Biochemist: The target is large ribosomal subunit protein uL30m from Penicillium subrubescens: MSYFRVQLLRSAIGLPRRSTDVLKALGLKKRMGIVFHRVSPSVAGQIMKVKELVSVQEVDRALTQQEVRLERKPDPGYYVEKSGVAERAELSGQ

The starting binder is an antibody Fv: VH: EVQLVESGGGLVQPDGSLRLSCAVSGYSNLSKALWNWIRQAPGKGLEWVASVFEPSTAFYNPSVKGRITISRDDSKNTFYLQMNSLRAEDTAVYYCARATLIRLSIVFDVWGQGTLVTVSS VL: DIQLTQSPSSLSASVGDRVTITCRASQSVLKGGSNRLNWYQQKPGKAPKLLIYAASSLQSGVPSRFSGSGSGTDFTLTISSLQPEDFATYYCQQNGDDPFTFGQGTKVEIK

Predicted structure:
């Protein structure tokens, strides 16, 4: 268990500075934006301050923003055809 | 008014075990703060021991990792310190404390009265 | 780990004196525009009590004779006119990096 995955669920517009300063320190800017932080008591303190505004998961690694974007894309509905090796891709689209 | 009350301290033999409890009153939701144990050996300064955030996330001072477990029970509004393989250097007053965030600084703003743990035969 | 070193380790002072205690951090505790350093007072047999947070902000209910200053690595707690109830041990504490650490303490005694 290595990282907090934190997603801003609600807009920060109109919130007091004590809340928006914490969201800025976490790196959360836009509604539904996602950031990763190493699990630590310092980060936990920041998360608890804005807990009603975010969702939090503990995950094994931090994803890049490109990897996060790829998670959100619907599966294209195609299977992988370019296999130079006898390795299976996730072909069923499940 | 938030109050923290430690219990479970006492005399224990080396290599023994002890469980401390911190009962929280005047505060109905443990998930809105970071809950801590801080200890003070006789005549010495303060040492942060452990924190718990959410029931599944705990943080430990490297000096005690592997021997000590912090946990909490939201239904009892209580959190705990399980200490195993106790040694003479673990002799201290153990305080429980609430931590909150103010101006991006984590502060221990409410403390219990402390409970003494003495490790000797 | 960030080590905090307080100076002096002890001092003797009279009621009415101005008292200055320093805390030096081995690494900066300034993160995101905030100095992650707090000051606590502890009387014998009692739990510590928060005085100053974020280097210079006074906790509610704490007398205005207490003040904090400094940034980065060098911090100061000042008691402008010492009162009888101020004879205690004072600790700085940082949360700029894990683990949380305290200074070794400064004991203020009656002269």
């Amino acid at each position: 268990m290595s990282y907090f995955r934190v997603q801003l669920l609600r807009s920060a517009i109109g919130l007091p500075r004590r809340s928006t300063d914490v969201l800025k320190a976490l790196g959360l800017k836009k509604r539904m934006g996602i950031v990763f932080h190493r699990v630590s008591p310092s980060v936990a303190g920041q998360i608890m301050k804005v807990k009603e505004l975010v969702s939090v998961q503990e995950v094994d690694r931090a994803l890049t923003q490109q990897e996060v974007r790829l998670e959100r894309k619907p599966d294209p509905g195609y299977y992988v055809e370019k296999s130079g090796v006898a390795e299976r891709a996730e072909l069923s689209g499940q | 008014e938030v109050q923290l009350v430690e219990s479970g301290g006492g005399l224990v033999q080396p290599d023994g075990s002890l469980r401390l409890s911190c009962a929280v009153s005047g505060y109905s939701n443990l998930s809105k703060a970071l809950w801590n144990w801080i200890r003070q050996a006789p005549g010495k300064g303060l040492e942060w021991v452990a924190s718990v955030f959410e029931p599944s996330t705990a943080f430990y001072n490297p000096s005690v990792k592997g021997r000590i477990t912090i946990s909490r029970d939201d239904s009892k509004n209580t959190f705990y310190l399980q200490m195993n393989s106790l040694r003479a250097e673990d002799t201290a007053v153990y305080y429980c404390a609430r931590a909150t965030l103010i101006r991006l600084s984590i502060v221990f703003d409410v403390w219990g009265q402390g409970t003494l743990v003495t490790v000797s035969s | 780990d960030i080590q905090l070193t307080q100076s002096p380790s002890s001092l003797s002072a009279s009621v009415g004196d101005r008292v200055t205690i320093t805390c030096r951090a081995s690494q900066s505790v300034l993160k995101g525009g905030s100095n992650r350093l707090n000051w606590y007072q502890q009387k014998p047999g009692k739990a510590p009590k928060l005085l100053i947070y974020a280097a210079s902000s006074l906790q509610s209910g704490v007398p205005s004779r207490f003040s904090g200053s400094g940034s980065g690595t060098d911090f100061t707690l000042t008691i402008s006119s010492l009162q009888p109830e101020d004879f205690a041990t004072y600790y700085c504490q940082q949360n700029g990096d894990d683990p949380f650490t305290f200074g070794q303490g400064t004991k203020v005694e009656i002269k």

Where do they meet?

Structural biologist: Mostly on the target's helices, at D21, V22, A25 and much of the stretch from P41 to K51. Loop residues V39 and S40 and strand residues F4 and E58 complete the site. Target residues have no prefix, while H: and L: mark the binder's heavy and light chains, each numbered sequentially rather than by an antibody scheme. All the structures and binding effects here are inferred by computation, not observed. Each step is compared with the parent sequence, the best design so far.

Biochemist: What does step 1, H:L104→H in CDR-H3, do?

Structural biologist: It is expected to hurt, so the parent sequence stays. Leucine rests against V22 and A25, whereas histidine touches D21 and V22 and loses A25. A polar ring probably suits this small nonpolar patch less well.

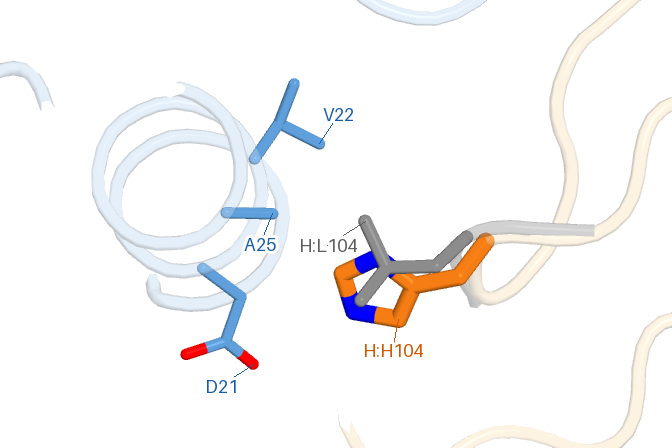
H:L104→H beside D21, V22 and A25, with the old side chain gray, the new one orange and target residues blue. Here and below, any dashes link polar atoms that lie close in one sampled model; the discussion ignores those that don't recur across predictions.

Biochemist: Step 2 is L:F100→W, in CDR-L3.

Structural biologist: The modelled interface improves, and the replacement is kept. Tryptophan preserves phenylalanine's contact with P41 and adds a hydrogen bond to S42, plausibly because its ring carries an NH donor. H:L34 also gains contact with A44 and G45.

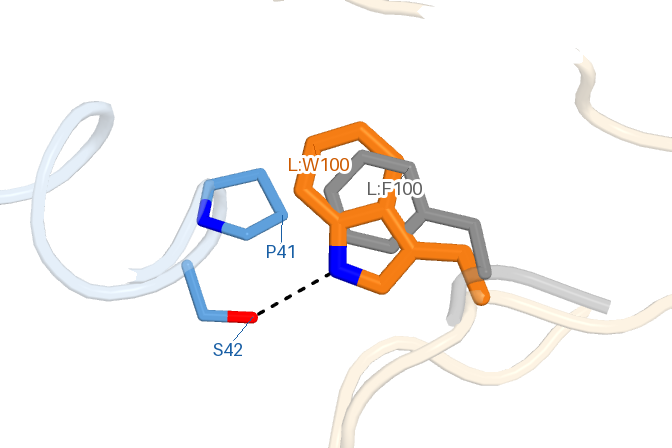
L:F100→W with target residues P41 and S42.

Biochemist: How about step 3, H:F59→Y in CDR-H2 with L:D98→S in CDR-L3?

Structural biologist: The pair comes out far behind in the prediction and is dropped. In the parent sequence, H:F59 covers V39, S40, P41 and A44, while L:D98 touches P41 and hydrogen-bonds to S42. The variant cannot be placed reliably on the target, so there are no new contacts to explain the result.

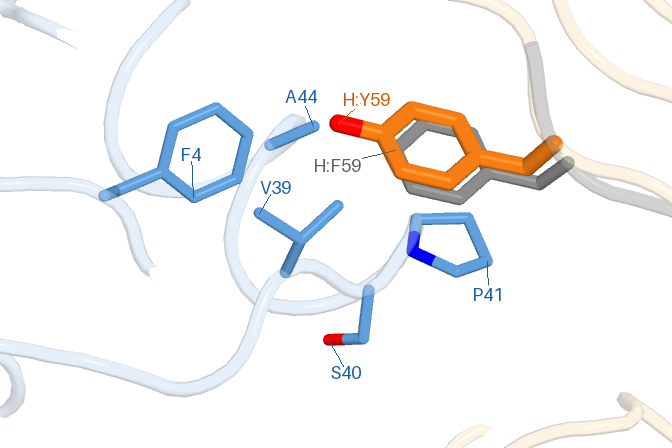
H:F59→Y with target residues V39, S40, P41 and A44.

Biochemist: And step 4, H:F53→E in CDR-H2?

Structural biologist: It is predicted to destabilize the complex greatly, and is discarded. Phenylalanine lies against F4, A44, I47 and M48, but glutamate reaches only M48. The likely cost is lost packing, together with a charge placed beside a hydrophobic patch.

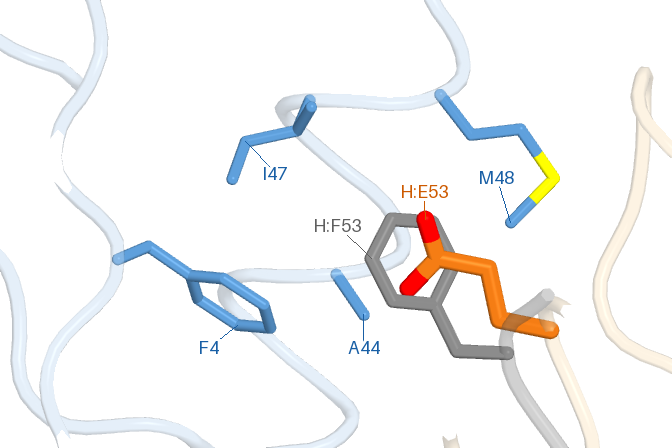
H:F53→E with target residues F4, A44, I47 and M48.

Biochemist: Step 5 combines H:K32→G in CDR-H1 with L:G96→L in CDR-L3.

Structural biologist: The modelled interaction gets stronger, and both carry forward. H:K32 only grazes M48, and the glycine stays similarly marginal near M48 and K51. L:G96 has no consistent contact, whereas the leucine makes a backbone hydrogen bond to S42. Elsewhere, H:I106 gains S42, H:L34 shifts from A44 and G45 to M48, and H:S31 loses its backbone hydrogen bond to K51. Replacing a flexible glycine may steady CDR-L3, but neither replacement can be credited alone.

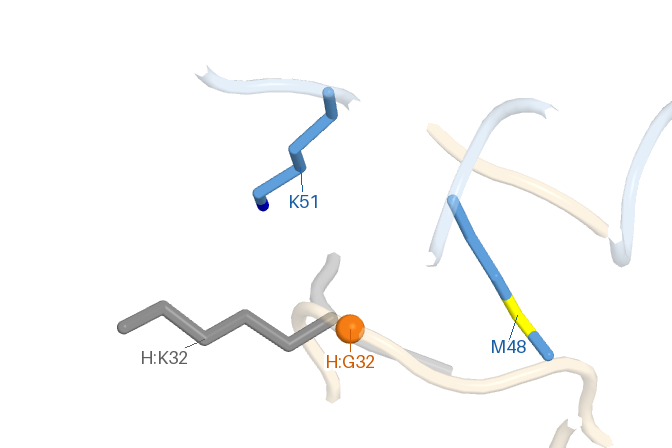
H:K32→G with target residues M48 and K51.

Biochemist: What happens in step 6, with H:F59→L and L:L96→Y?

Structural biologist: The modelled interface deteriorates sharply, so neither is kept. Leucine at H:59 retains V39, S40 and P41 but misses A44, and tyrosine at L:96 loses the backbone bond to S42. Although H:L34 shifts and H:E54 gains M48, H:F53 loses I47 and H:T57 its hydrogen bond to E58. The disturbance seems to spread, and either replacement could cause it.

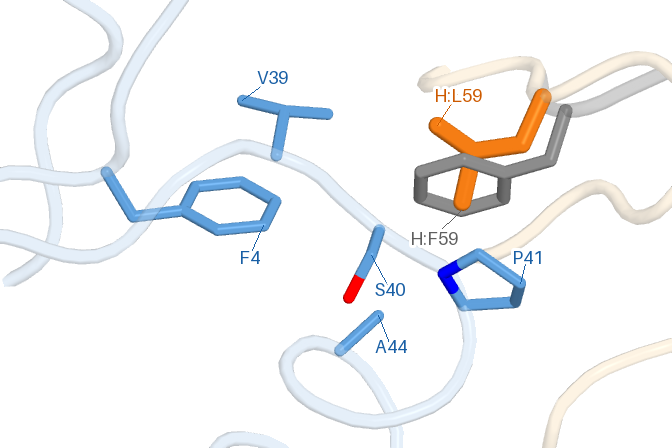
H:F59→L with target residues V39, S40, P41 and A44.

Biochemist: Step 7 pairs H:F59→N with L:D97→E in CDR-L3.

Structural biologist: This is expected to hurt badly, and the parent sequence stands. The small, polar asparagine keeps only S40 and P41, giving up V39 and A44. L:D97 forms a salt bridge with R38, while the longer glutamate merely brushes S42, which suggests that keeping the charge does not guarantee the geometry. Some heavy-chain packing on G45, I47 and M48 also goes.

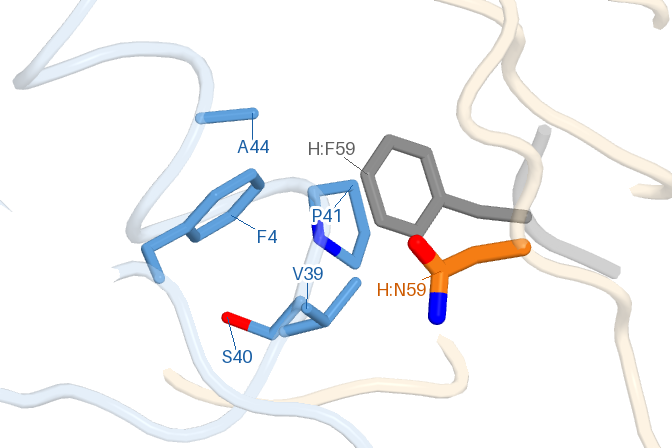
H:F59→N with target residues V39, S40, P41 and A44.

Biochemist: And H:F59→I with L:L96→D, in step 8?

Structural biologist: They come out behind in the prediction and are set aside. Isoleucine holds V39, S40 and P41 but lacks the ring's reach to A44. Aspartate at L:96 loses the backbone bond to S42. Either loss could account for the result.

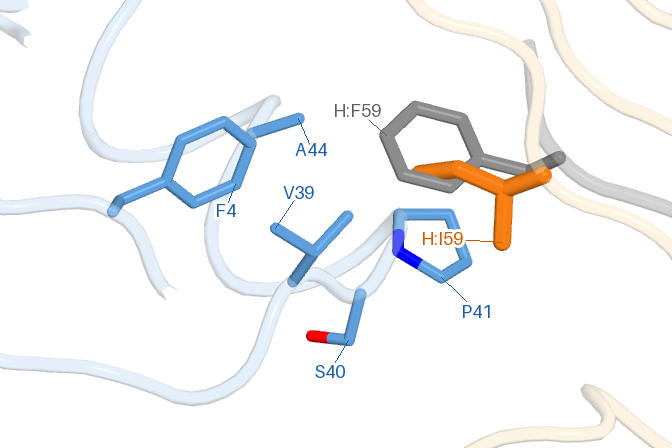
H:F59→I with target residues V39, S40, P41 and A44.

Biochemist: Step 9 is L:D98→N on its own.

Structural biologist: The modelled interaction gets weaker, so aspartate stays. In the current parent sequence it touches P41 and forms a salt bridge with R38. Asparagine, similar in shape but neutral, keeps only P41, which points to a role for the charge. The H:T57 bond to E58 and the H:I106 contact with G45 disappear too.

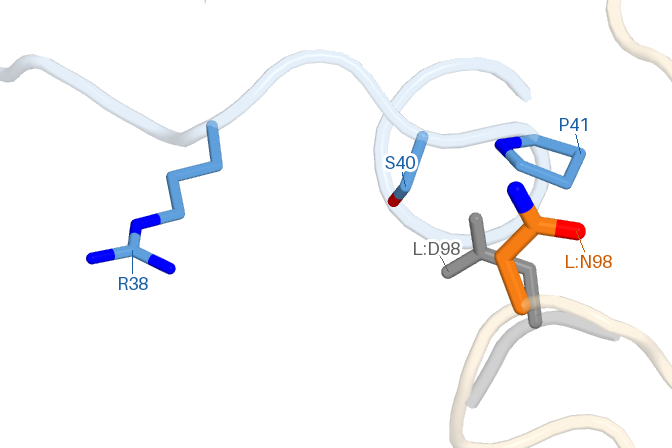
L:D98→N with target residues R38, S40 and P41.

Biochemist: What of step 10, H:L34→G in CDR-H1 with H:F53→L?

Structural biologist: Together they are predicted to destabilize the complex severely, and both are dropped. H:L34 sits against M48, which glycine scarcely reaches, and leucine at H:53 keeps A44 and M48 but loses I47. H:L101 also lets go of V22 and G45. Shrinking two side chains probably leaves the hydrophobic patch poorly covered, though their shares cannot be separated.

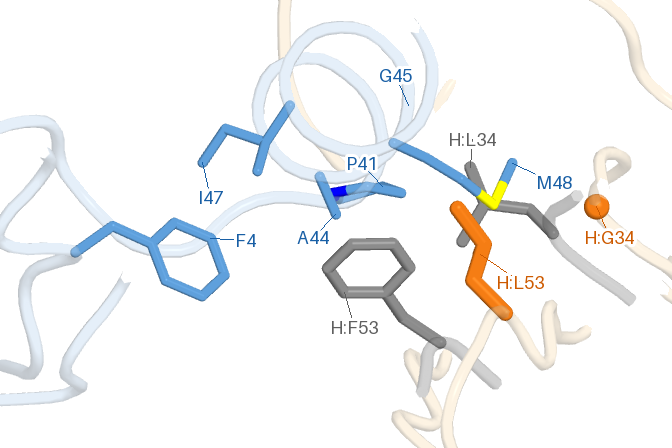
H:F53→L and H:L34→G with target residues A44, I47 and M48.

Biochemist: Step 11 is H:F53→W.

Structural biologist: It comes out about level in the prediction, so phenylalanine remains. Tryptophan keeps A44, I47 and M48 and adds F4, which the current parent sequence does not reach from here. Either aromatic ring appears sufficient for this patch.

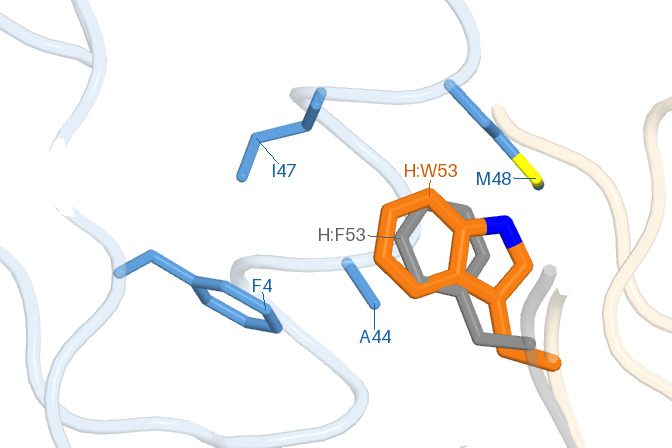
H:F53→W with target residues F4, A44, I47 and M48.

Biochemist: How does H:S31→E in CDR-H1 fare in step 12?

Structural biologist: The modelled interaction is essentially unchanged, and serine stays. Both side chains only skim K51. Glutamate forms no salt bridge despite the nearby positive charge.

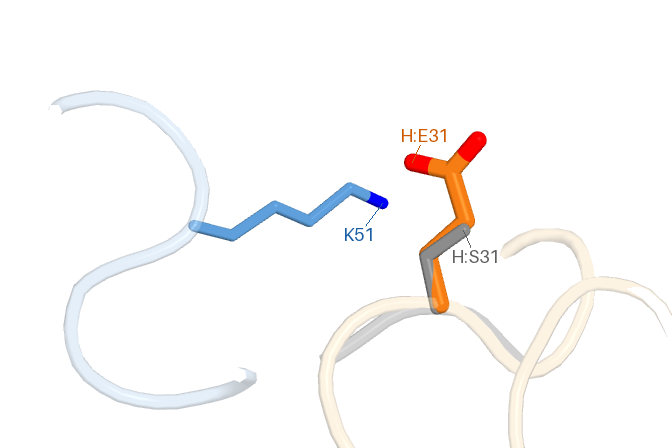
H:S31→E with target residue K51.

Biochemist: And step 13, H:L104→A?

Structural biologist: The modelled interaction gets much weaker, so leucine is retained. Alanine makes a backbone hydrogen bond to Q46 but abandons V22 and A25, and other heavy-chain contacts with G45, I47 and E58 are lost. Taken with the histidine result, this suggests the position needs both bulk and nonpolar character.

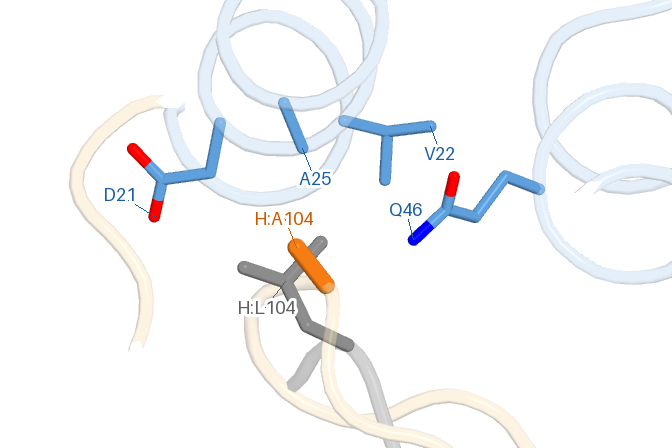
H:L104→A with target residues V22, A25 and Q46.

Biochemist: Step 14 is H:T57→K, in CDR-H2.

Structural biologist: It is expected to make little difference and is not adopted. Threonine's hydrogen bond to E58 gives way to packing and a salt bridge with the same residue, while H:I106 loses G45. The cost of ordering and desolvating a lysine may offset the charge pairing.

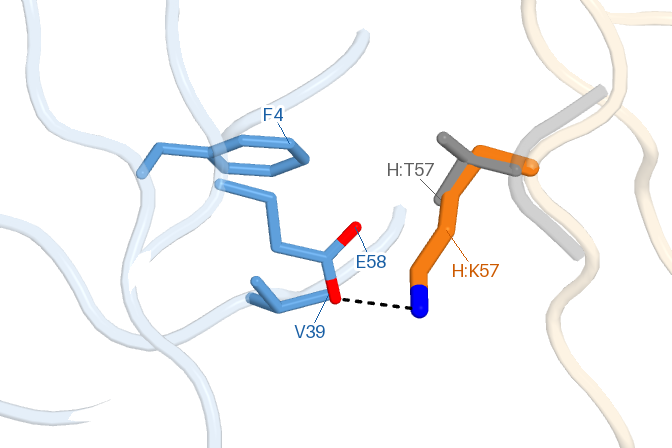
H:T57→K with target residues F4, V39 and E58.

Biochemist: What about step 15, H:I106→V in CDR-H3?

Structural biologist: The predicted stability hardly moves, and isoleucine stays. It lies against S42 and G45, which the shorter valine only grazes, while H:L34 gains A44. That gain may compensate, or the lost packing may matter little.

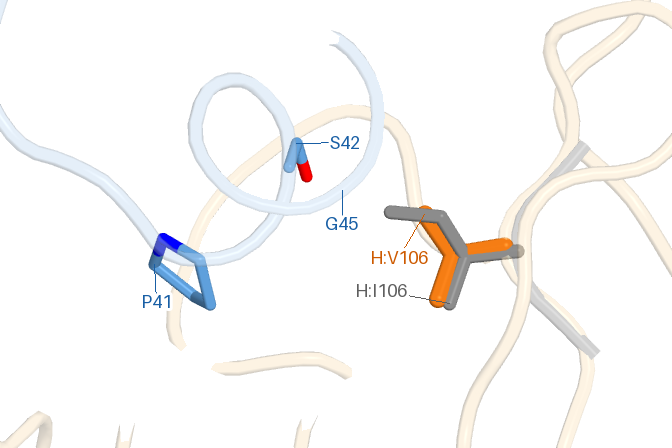
H:I106→V with target residues P41, S42 and G45.

Biochemist: Step 16 is L:D98→V.

Structural biologist: The modelled interface deteriorates greatly, and the replacement is rejected. Like asparagine, valine keeps P41 and loses the R38 salt bridge. Here, though, framework residue H:W48 also loses P41, H:F53 loses I47, and H:L34 moves from M48 to P41. A branched, nonpolar side chain may unsettle the surrounding fit as well as removing the charge.

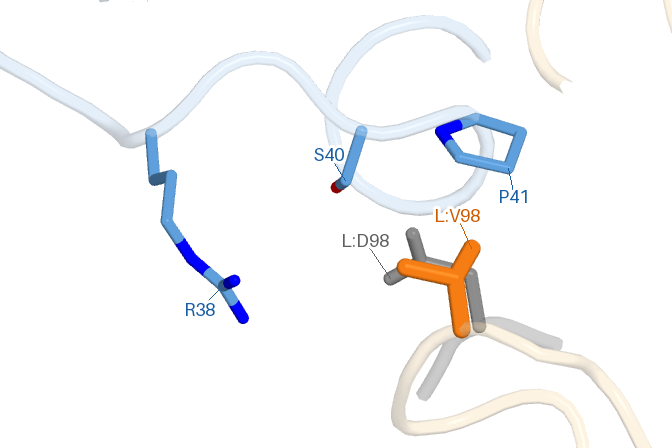
L:D98→V with target residues R38, S40 and P41.

Biochemist: And step 17, H:L101→I in CDR-H3 with L:N95→V in CDR-L3?

Structural biologist: The pair falls far behind in the prediction and is not kept. Leucine spans V22, G45, Q46 and K49, whereas isoleucine holds only Q46 and K49. H:L34 also loses M48. The backbone bond from L:95 to S42 survives, so the contacts cast suspicion on isoleucine's different branching, but valine could contribute too.

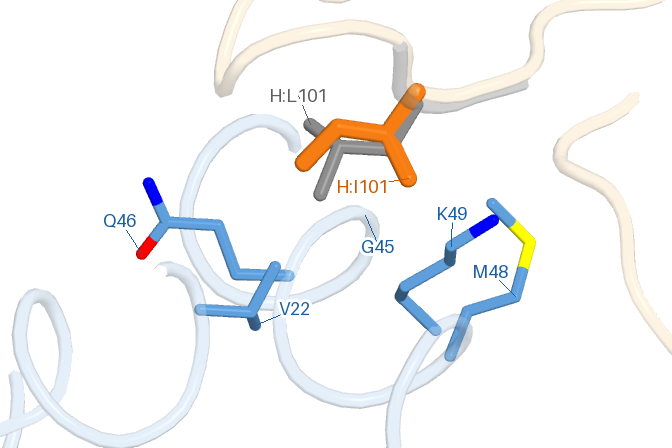
H:L101→I with target residues V22, G45, Q46 and K49.

Biochemist: Step 18 is L:G32→D, in CDR-L1.

Structural biologist: It is predicted to stabilize the complex and joins the parent sequence. Glycine makes no lasting contact, while aspartate rests against A25, and H:L34 regains A44. No new salt bridge appears, so the benefit may come from extra contact or a less flexible loop.

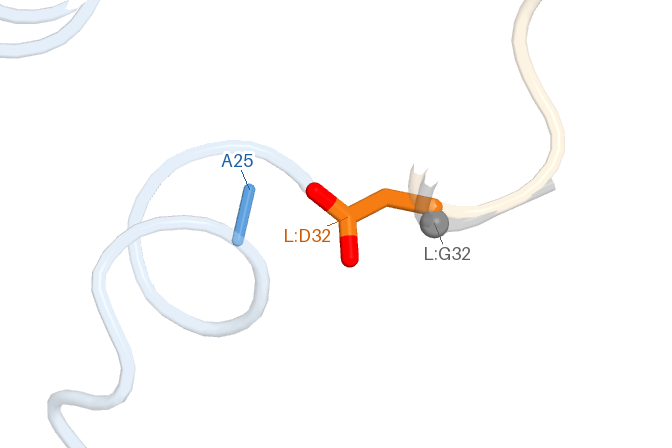
L:G32→D with target residue A25.

Biochemist: Which design is best overall?

Structural biologist: The one carrying H:K32→G, L:G32→D, L:G96→L and L:F100→W. It comes out far ahead of the start in the prediction, with a confidently modelled interface. Its sequence is: VH: EVQLVESGGGLVQPDGSLRLSCAVSGYSNLSGALWNWIRQAPGKGLEWVASVFEPSTAFYNPSVKGRITISRDDSKNTFYLQMNSLRAEDTAVYYCARATLIRLSIVFDVWGQGTLVTVSS VL: DIQLTQSPSSLSASVGDRVTITCRASQSVLKDGSNRLNWYQQKPGKAPKLLIYAASSLQSGVPSRFSGSGSGTDFTLTISSLQPEDFATYYCQQNLDDPWTFGQGTKVEIK

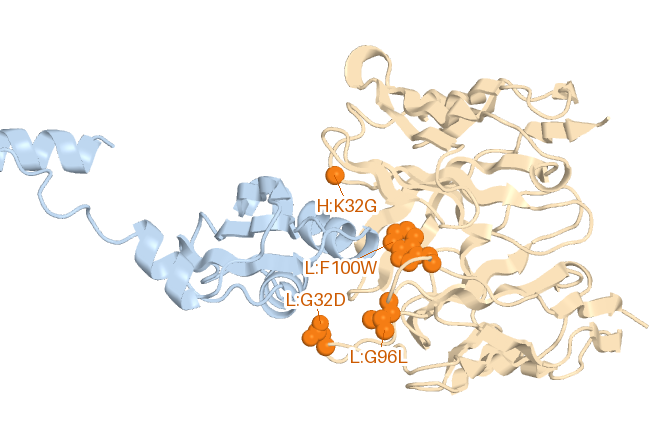
The whole final complex, with the target pale blue, the binder pale orange and side chains that differ from the start as orange spheres.

Biochemist: So what does this target want from a binder?

Structural biologist: The predictions favor broad hydrophobic coverage from the heavy chain. That means an aromatic ring at H:53 over A44, I47 and M48, and leucine at H:104 against V22 and A25. They also favor keeping H:F59 across V39, S40, P41 and A44, H:L101 among V22, G45, Q46 and K49, and H:L34 on M48, though the evidence for those three comes only from paired replacements.

From the light chain, they favor tryptophan at L:100, covering P41 while bonding to S42, backbone bonds to S42 from L:95 and L:96, and aspartate at L:32 beside A25. Aspartate is also preferred at L:98, although its R38 salt bridge is absent from the final model and may not be the whole reason.

H:31, H:57 and H:106 tolerate the replacements tried, with no predicted gain from extra charge at the first two. The predictions argue against putting polar or charged groups on the hydrophobic patches, shrinking the main side chains that cover them, or neutralizing L:D98.